User: The target is a Nudix hydrolase domain-containing protein from Lactobacillaceae. Where does this 71-residue minibinder sit on it?

Target: MAEKETLIDAKVLYEGPIFDIETQAVQLASGQTAKRDIVRHVPAIAVLAFQDSDHIILERQWRATIGDFILEIPAGKLDQRDINDPIHAVRRELNEELRMHTDDIHQVMGFYETVGFSDAYMHLYTAHDLQPVPEDEQLPRDVGETMDLVTVSYDEMLAMFQRGELNDQKTITAFLYWAFIRGN

Starting binder: SLRHFSDEALESFGSKEDRDHFSALVELYEFAMNASPEDRERAIREMGERVKASGNAPLQFLFDQIAGRFS

In silico complex, binder last:
């Protein structure tokens, strides 16, 4: 039987540019106290970006968390420039990461990425009819951030999925969505 | 469900039942990644029966790919 917890106190242990870490003392329904370690994270967007009806654009980048390269759909965190507008963030990230723009942007779903300890929320979109951004309209990229762009077909993505080579949750979710709508 | 579909995406699924089945398949995949072989096999079998009963060919295809990934 699920029960609400009551917040007693919260203490910030770390304040960073994209998340804070806090610890909470909470009162359980039993009357006992417990601690919860929580990551307070800014929301983010991710984009299933179609180069054409059969091809999407992936990013290959180094991830310090796993000490390895991983394939991911384009994604980025919302920041002050986006004014809590995920679609604005999608357009900004398509420019910054892909040097593309489009008006054909559609929301698919939102979800918590790992709600057991983080409130990070992901907004997933599709984007079609990508067009190159003129050089004088290109937004600056973060210093030192690098990634390789990889265009893959549906069949290539399916093969990677079957071989266990897709290991990023938002990217797997986007692929399963693509597989579903394509088979419809 | 922890997944919040847009109204536009709901139209793509054709029905609430199809959306719920898609969500369940994503959850199956997430569960299977970390489950014991026995628990994983049971979950896949049970979902397979549910998907077959739905008669939805796109869902069946998606299930077959998930099941094949862990076989």
């Amino acid at each position: 039987m699920a029960e609400k917890e009551t917040l007693i106190d919260a203490k910030v242990l770390y304040e960073g540019p994209i998340f804070d870490i806090e610890t909470q003392a909470v009162q359980l329904a039993s009357g006992q106290t417990a601690k919860r370690d929580i990551v307070r994270h800014v929301p983010a967007i991710a984009v299933l970006a179609f180069q054409d009806s059969d091809h999407i654009i992936l990013e290959r980048q180094w991830r310090a968390t796993i000490g390895d390269f991983i394939l991911e759909i384009p994604a980025g965190k919302l920041d002050q420039r986006d004014i809590n507008d995920p679609i604005h963030a999608v357009r900004r990230e398509l420019n910054e990461e892909l040097r593309m723009h489009t008006d054909d942007i559609h929301q698919v779903m939102g979800f918590y990425e790992t709600v057991g300890f983080s409130d990070a929320y992901m907004h997933l979109y599709t984007a079609h009819d990508l067009q190159p951004v003129p050089e004088d309209e290109q937004l600056p990229r973060d210093v030192g951030e690098t990634m390789d762009l990889v265009t893959v077909s549906y069949d290539e993505m399916l093969a990677m999925f079957q071989r266990g080579e897709l290991n990023d949750q938002k990217t797997i979710t986007a692929f399963l969505y693509w597989a579903f709508i394509r088979g419809n | 469900s922890l997944r919040h579909f847009s109204d536009e995406a709901l139209e793509s699924f054709g029905s609430k039942e199809d959306r719920d089945h898609f969500s369940a398949l994503v959850e199956l995949y997430e569960f299977a990644m970390n489950a014991s072989p026995e628990d994983r096999e049971r979950a896949i079998r049970e979902m397979g029966e549910r998907v077959k009963a739905s008669g939805n060919a796109p869902l069946q295809f998606l299930f077959d790919q998930i099941a094949g990934r862990f076989s």

Expert: It covers a target strand around Gln107 to Tyr112 and a largely hydrophobic helical surface that includes Phe161, Leu176, Tyr177 and Phe180. All structures and binding outcomes here come from computation, not experiment.

User: What does S6A do? The binder's loop residue Ser6 hydrogen-bonds to the backbones of target Gln107 and Val108.

Expert: This mutant is predicted to bind far more weakly. It has no reliable pose, but losing the hydroxyl may unfasten the loop from the strand.

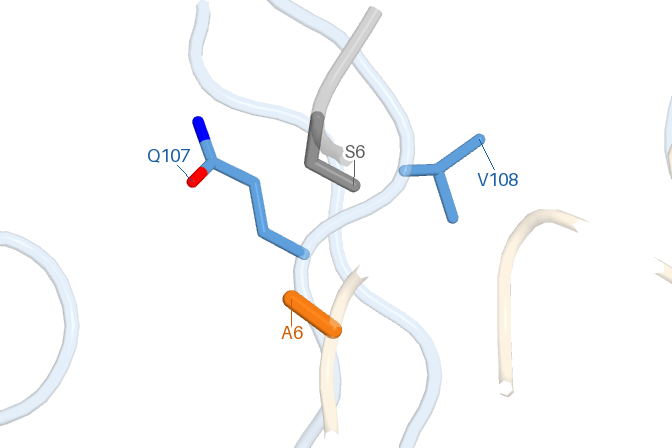
S6A is overlaid on the earlier pose by target Gln107 and Val108, with the old side chain gray, the new orange and target residues blue. Each close-up shows one of several predicted models, with close polar atoms joined by dashes; the text counts only contacts that most of the models share.

User: And F22V/F61W? Phe22, in binder helix 2, rests against target Met109, Leu176, Tyr177 and Phe180; Phe61, in helix 4, grazes Tyr154, Leu158 and Ala179.

Expert: Predicted binding is much weaker than for the start. The binder cannot be placed with confidence. Valine might leave a cavity, or tryptophan might crowd its neighbors.

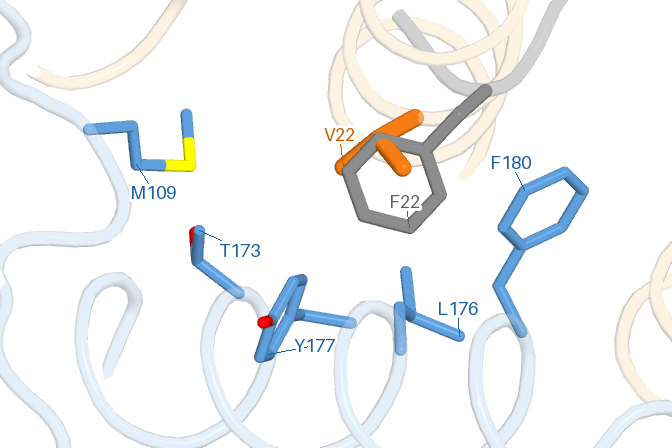
F22V is shown with target Met109, Leu176, Tyr177 and Phe180.

User: What about F5L, where the binder's loop lies against target Met109?

Expert: It is predicted to bind far more weakly, so the start stays. No dependable pose emerges; perhaps methionine needs the broad aromatic face.

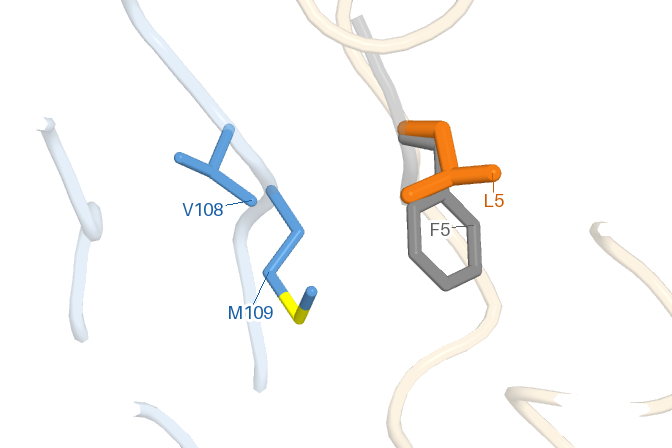
F5L appears beside target Val108 and Met109.

User: Binder Gln65, in helix 4, touches target Leu158 and hydrogen-bonds to Gln162. How does Q65V fare?

Expert: It is predicted to bind more tightly and becomes the best design so far. Valine meets target Leu158, Phe161 and Phe175, while its backbone bonds to Gln162. A nonpolar side chain probably suits this greasy patch better.

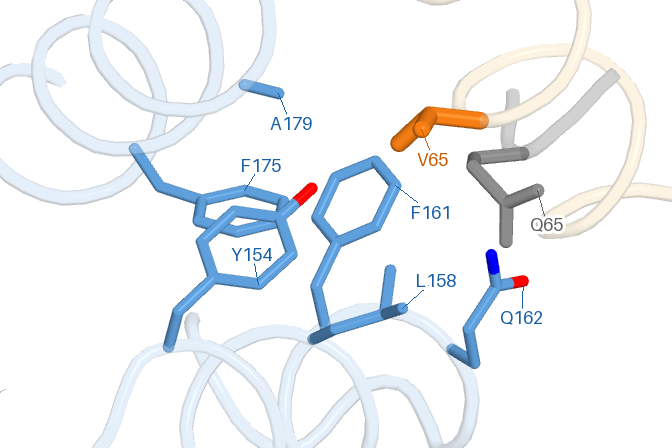
Q65V sits among target Leu158, Phe161, Gln162 and Phe175.

User: Next door, binder Ile66 contacts target Leu176. What if I66L is added?

Expert: The prediction is weaker binding, so isoleucine stays. Leucine loses that contact and only brushes target Phe161, suggesting that the position of the branch matters.

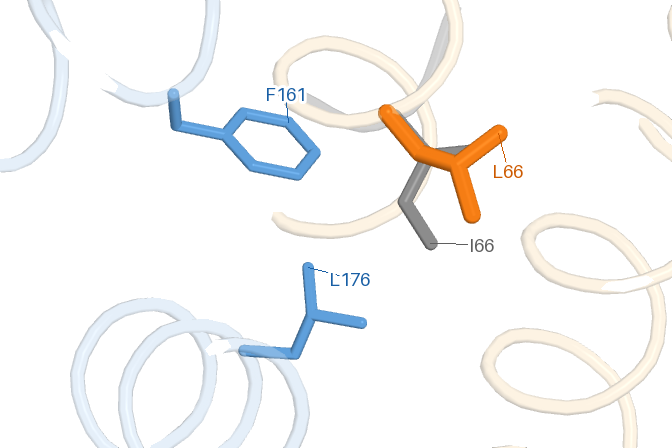
I66L is drawn with target Phe161 and Leu176.

User: And R3W? Arg3, in the binder's loop, skims target Phe111 and Thr173.

Expert: This mutant is expected to bind more weakly and is set aside. Tryptophan lies against target Met109, Phe111 and Thr173, so the contacts alone don't explain the loss.

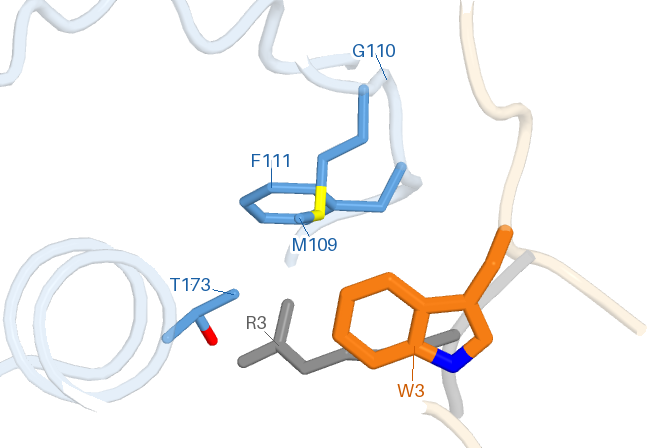
R3W is shown near target Met109, Phe111 and Thr173, with the old binder overlaid on the new pose.

User: What does R3L do to that same lightly touching arginine?

Expert: Modelled binding is tighter, and the mutation is kept. Leucine settles against target Met109 and Phe111, and binder His4 regains packing against target Tyr121, lost with Q65V. Since tryptophan is also hydrophobic, size or shape probably makes the difference.

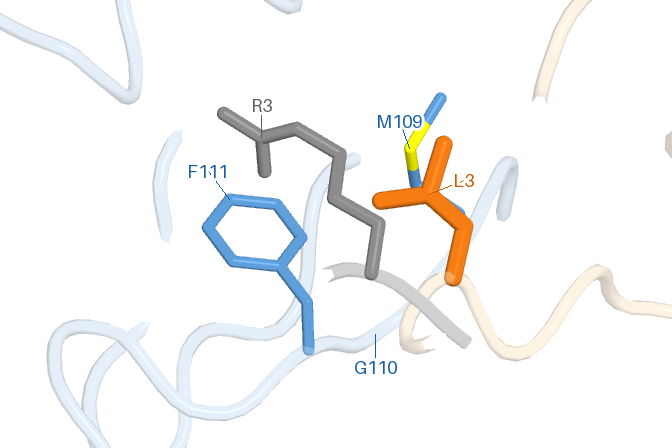
R3L is shown near target Met109 and Phe111, with the old binder overlaid on the new pose.

User: How about P58L/F61L in helix 4? Binder Pro58 now touches target Phe180, and Phe61 touches Ala179 and Gly183.

Expert: The pair is predicted to bind far more weakly and is dropped. Leu58 reaches target Phe180, Gly183 and Asn184, while Leu61 hardly meets Ala179. Losing either proline's rigidity or the ring's packing could be responsible.

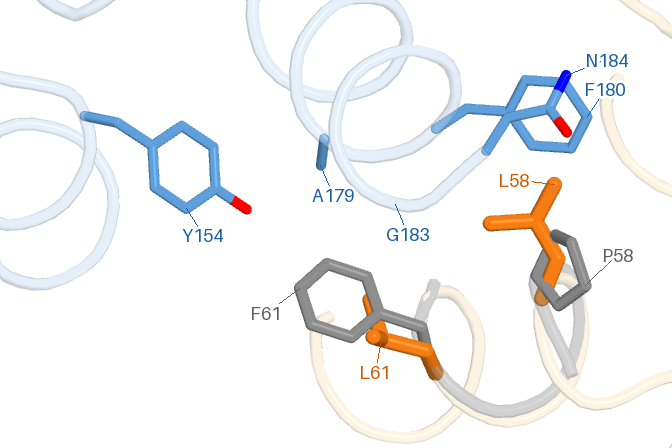
P58L/F61L appears with target Ala179, Phe180, Gly183 and Asn184.

User: Leu59, in the same binder helix, leans on target Phe180. What happens with L59A?

Expert: Tighter binding is predicted, making this the best design so far. Alanine only grazes Phe180, but binder His21 now packs against that ring. The smaller residue may let its neighbors fit around it.

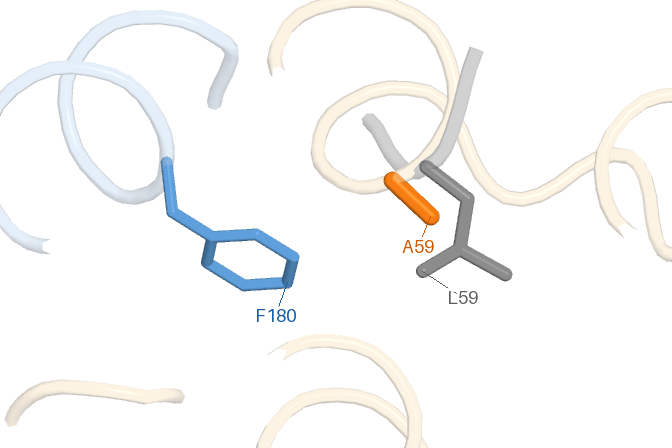
L59A is drawn beside target Phe180.

User: And A59S, at that glancing contact with target Phe180?

Expert: Predicted binding is about the same, so alanine stays. Serine touches the ring just as lightly, suggesting that smallness matters more than polarity here.

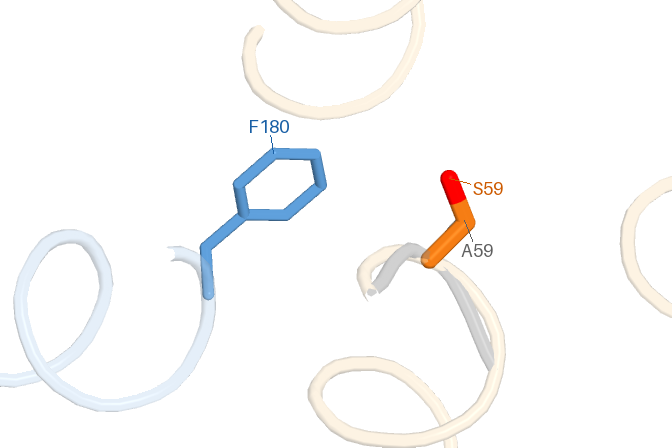
A59S is drawn beside target Phe180.

User: What about H4F/F61H? The binder's loop residue His4 pairs backbones with target Gly110, contacts Tyr112 and hydrogen-bonds to Tyr121. Binder Phe61 lies against target Tyr154, Ala179 and Gly183.

Expert: This mutant is predicted to bind more tightly, and both mutations carry forward. Phe4 keeps the Gly110 and Tyr112 contacts but loses Tyr121. His61 meets target Tyr154, Arg182 and Gly183 and hydrogen-bonds to Ala179's backbone. That bond may help, as may new ones from binder Ser6 and Ser12, but neither mutation can be credited alone.

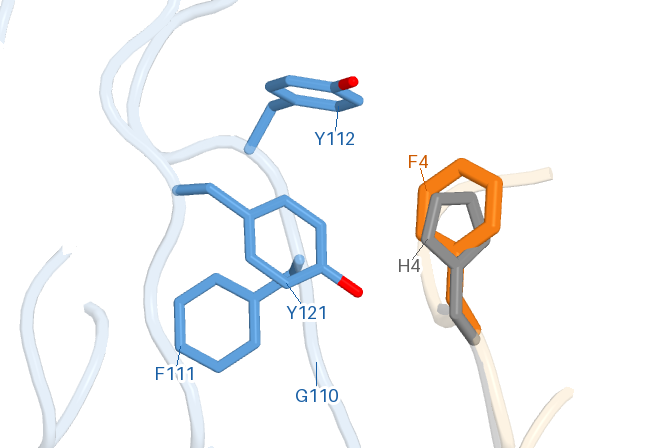
H4F is shown with target Gly110, Tyr112 and Tyr121.

User: What does S6L/P58I do? Binder Ser6 hydrogen-bonds to target Gln107, and Pro58 now rests on Phe180, Gly183 and Asn184.

Expert: Much weaker binding is expected, so neither is kept. Leu6 loses the bond and just brushes target Gly110, while Ile58 keeps proline's partners. Binder Ser12 and His61 each lose a hydrogen bond too. The missing hydroxyl would fit with S6A, though either mutation could contribute.

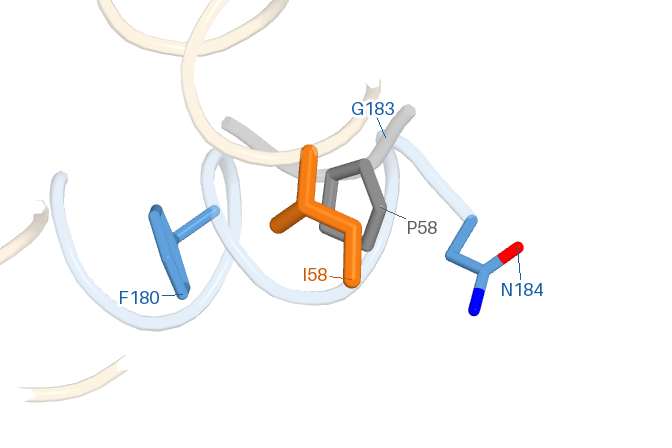
P58I appears with target Phe180, Gly183 and Asn184.

User: And P58L/V65Q? Binder Pro58 has those same partners, and Val65 sits against target Leu158, Phe161 and Phe175.

Expert: Compared with the best design so far, it is predicted to bind far more weakly. Gln65 gives up both aromatic contacts, and Leu58 loses target Asn184. Undoing Q65V probably costs something; the proline's share is unresolved.

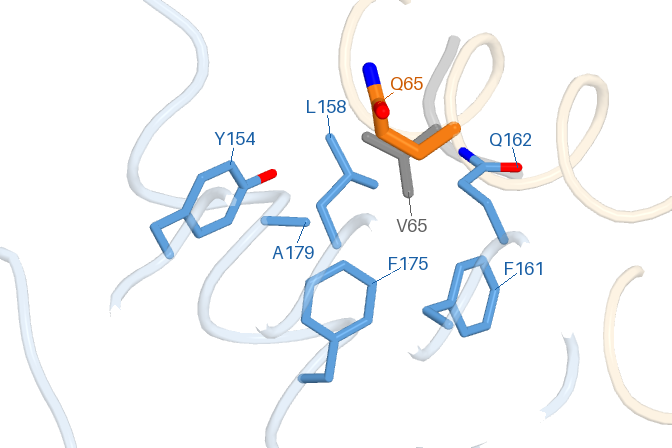
V65Q sits among target Leu158, Phe161, Gln162 and Phe175.

User: How does L2G/S12A fare? Leu2, in the binder's loop, skims target Gly110 and Phe111; Ser12, in helix 1, hydrogen-bonds to Gln107 and Tyr177.

Expert: Computed binding hardly changes, and the pair is not adopted. Gly2 remains peripheral. Ala12 loses the Gln107 bond but keeps its backbone bond to Tyr177 and packs against target Val108 and Tyr177, possibly an even trade.

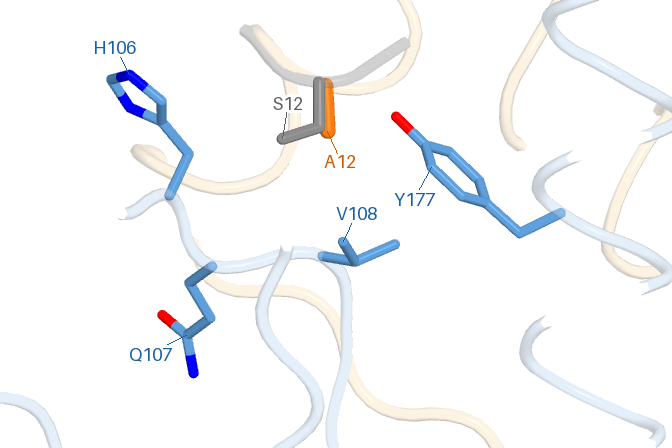
S12A is shown with target Gln107, Val108 and Tyr177.

User: What about E30D/H61Q? Glu30, in binder helix 2, hydrogen-bonds to target Gln169; His61 bonds to Ala179 and touches Tyr154, Arg182 and Gly183.

Expert: It is predicted to bind about as tightly, so the design stays as it is. The shorter Asp30 has no lasting contact, while Gln61 bonds to the backbones of target Ala179 and Arg182. The effects may be small or may cancel.

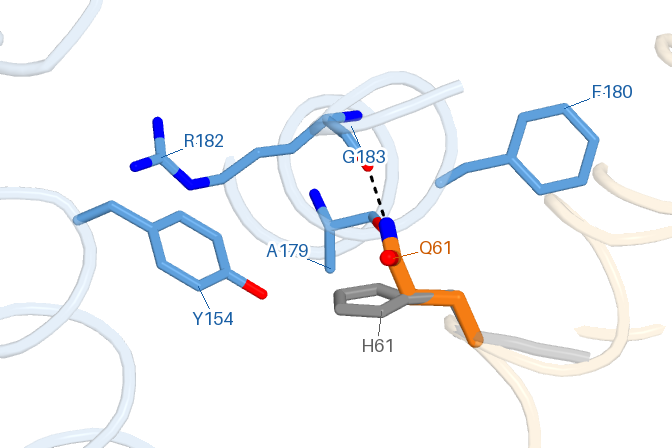
H61Q appears with target Tyr154, Ala179, Arg182 and Gly183.

User: Which design is best overall?

Expert: The one carrying R3L/H4F/L59A/F61H/Q65V, which is predicted to bind far more tightly than the start, with a confidently modelled interface.

Its sequence: SLLFFSDEALESFGSKEDRDHFSALVELYEFAMNASPEDRERAIREMGERVKASGNAPAQHLFDVIAGRFS

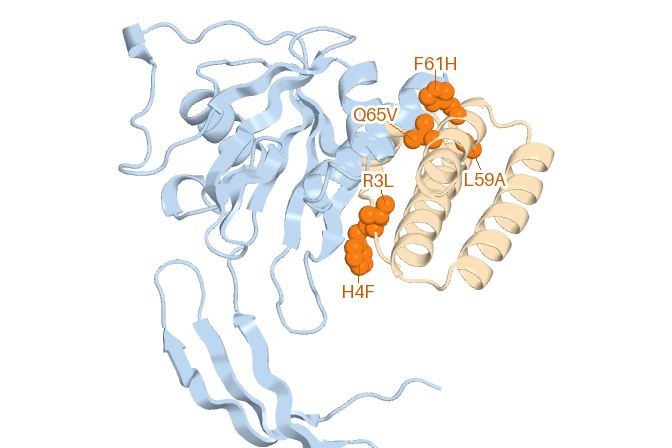
The final complex shows the target in pale blue and the binder in pale orange, with side chains that differ from the start as orange spheres.

User: So what does this target want from a binder?

Expert: Along the target strand, the predictions favor a binder loop with leucine at 3 and phenylalanine at 5 against Met109, a ring at 4 whose backbone pairs with Gly110, and serine at 6 bonding to Gln107.

On the target's helices, they favor binder Val65 in the patch formed by Leu158, Phe161 and Phe175, with isoleucine at 66. Binder Phe13, Phe22, Pro58 and Leu62 surround target Phe180, where a small residue suits position 59. Position 61 accommodates a polar side chain that bonds to the target backbone.

They argue against removing the Ser6 hydroxyl, placing tryptophan at 3, or putting leucine at 5 or 66. Replacing Phe22 or Pro58 also looks risky, although that evidence comes only from paired mutations.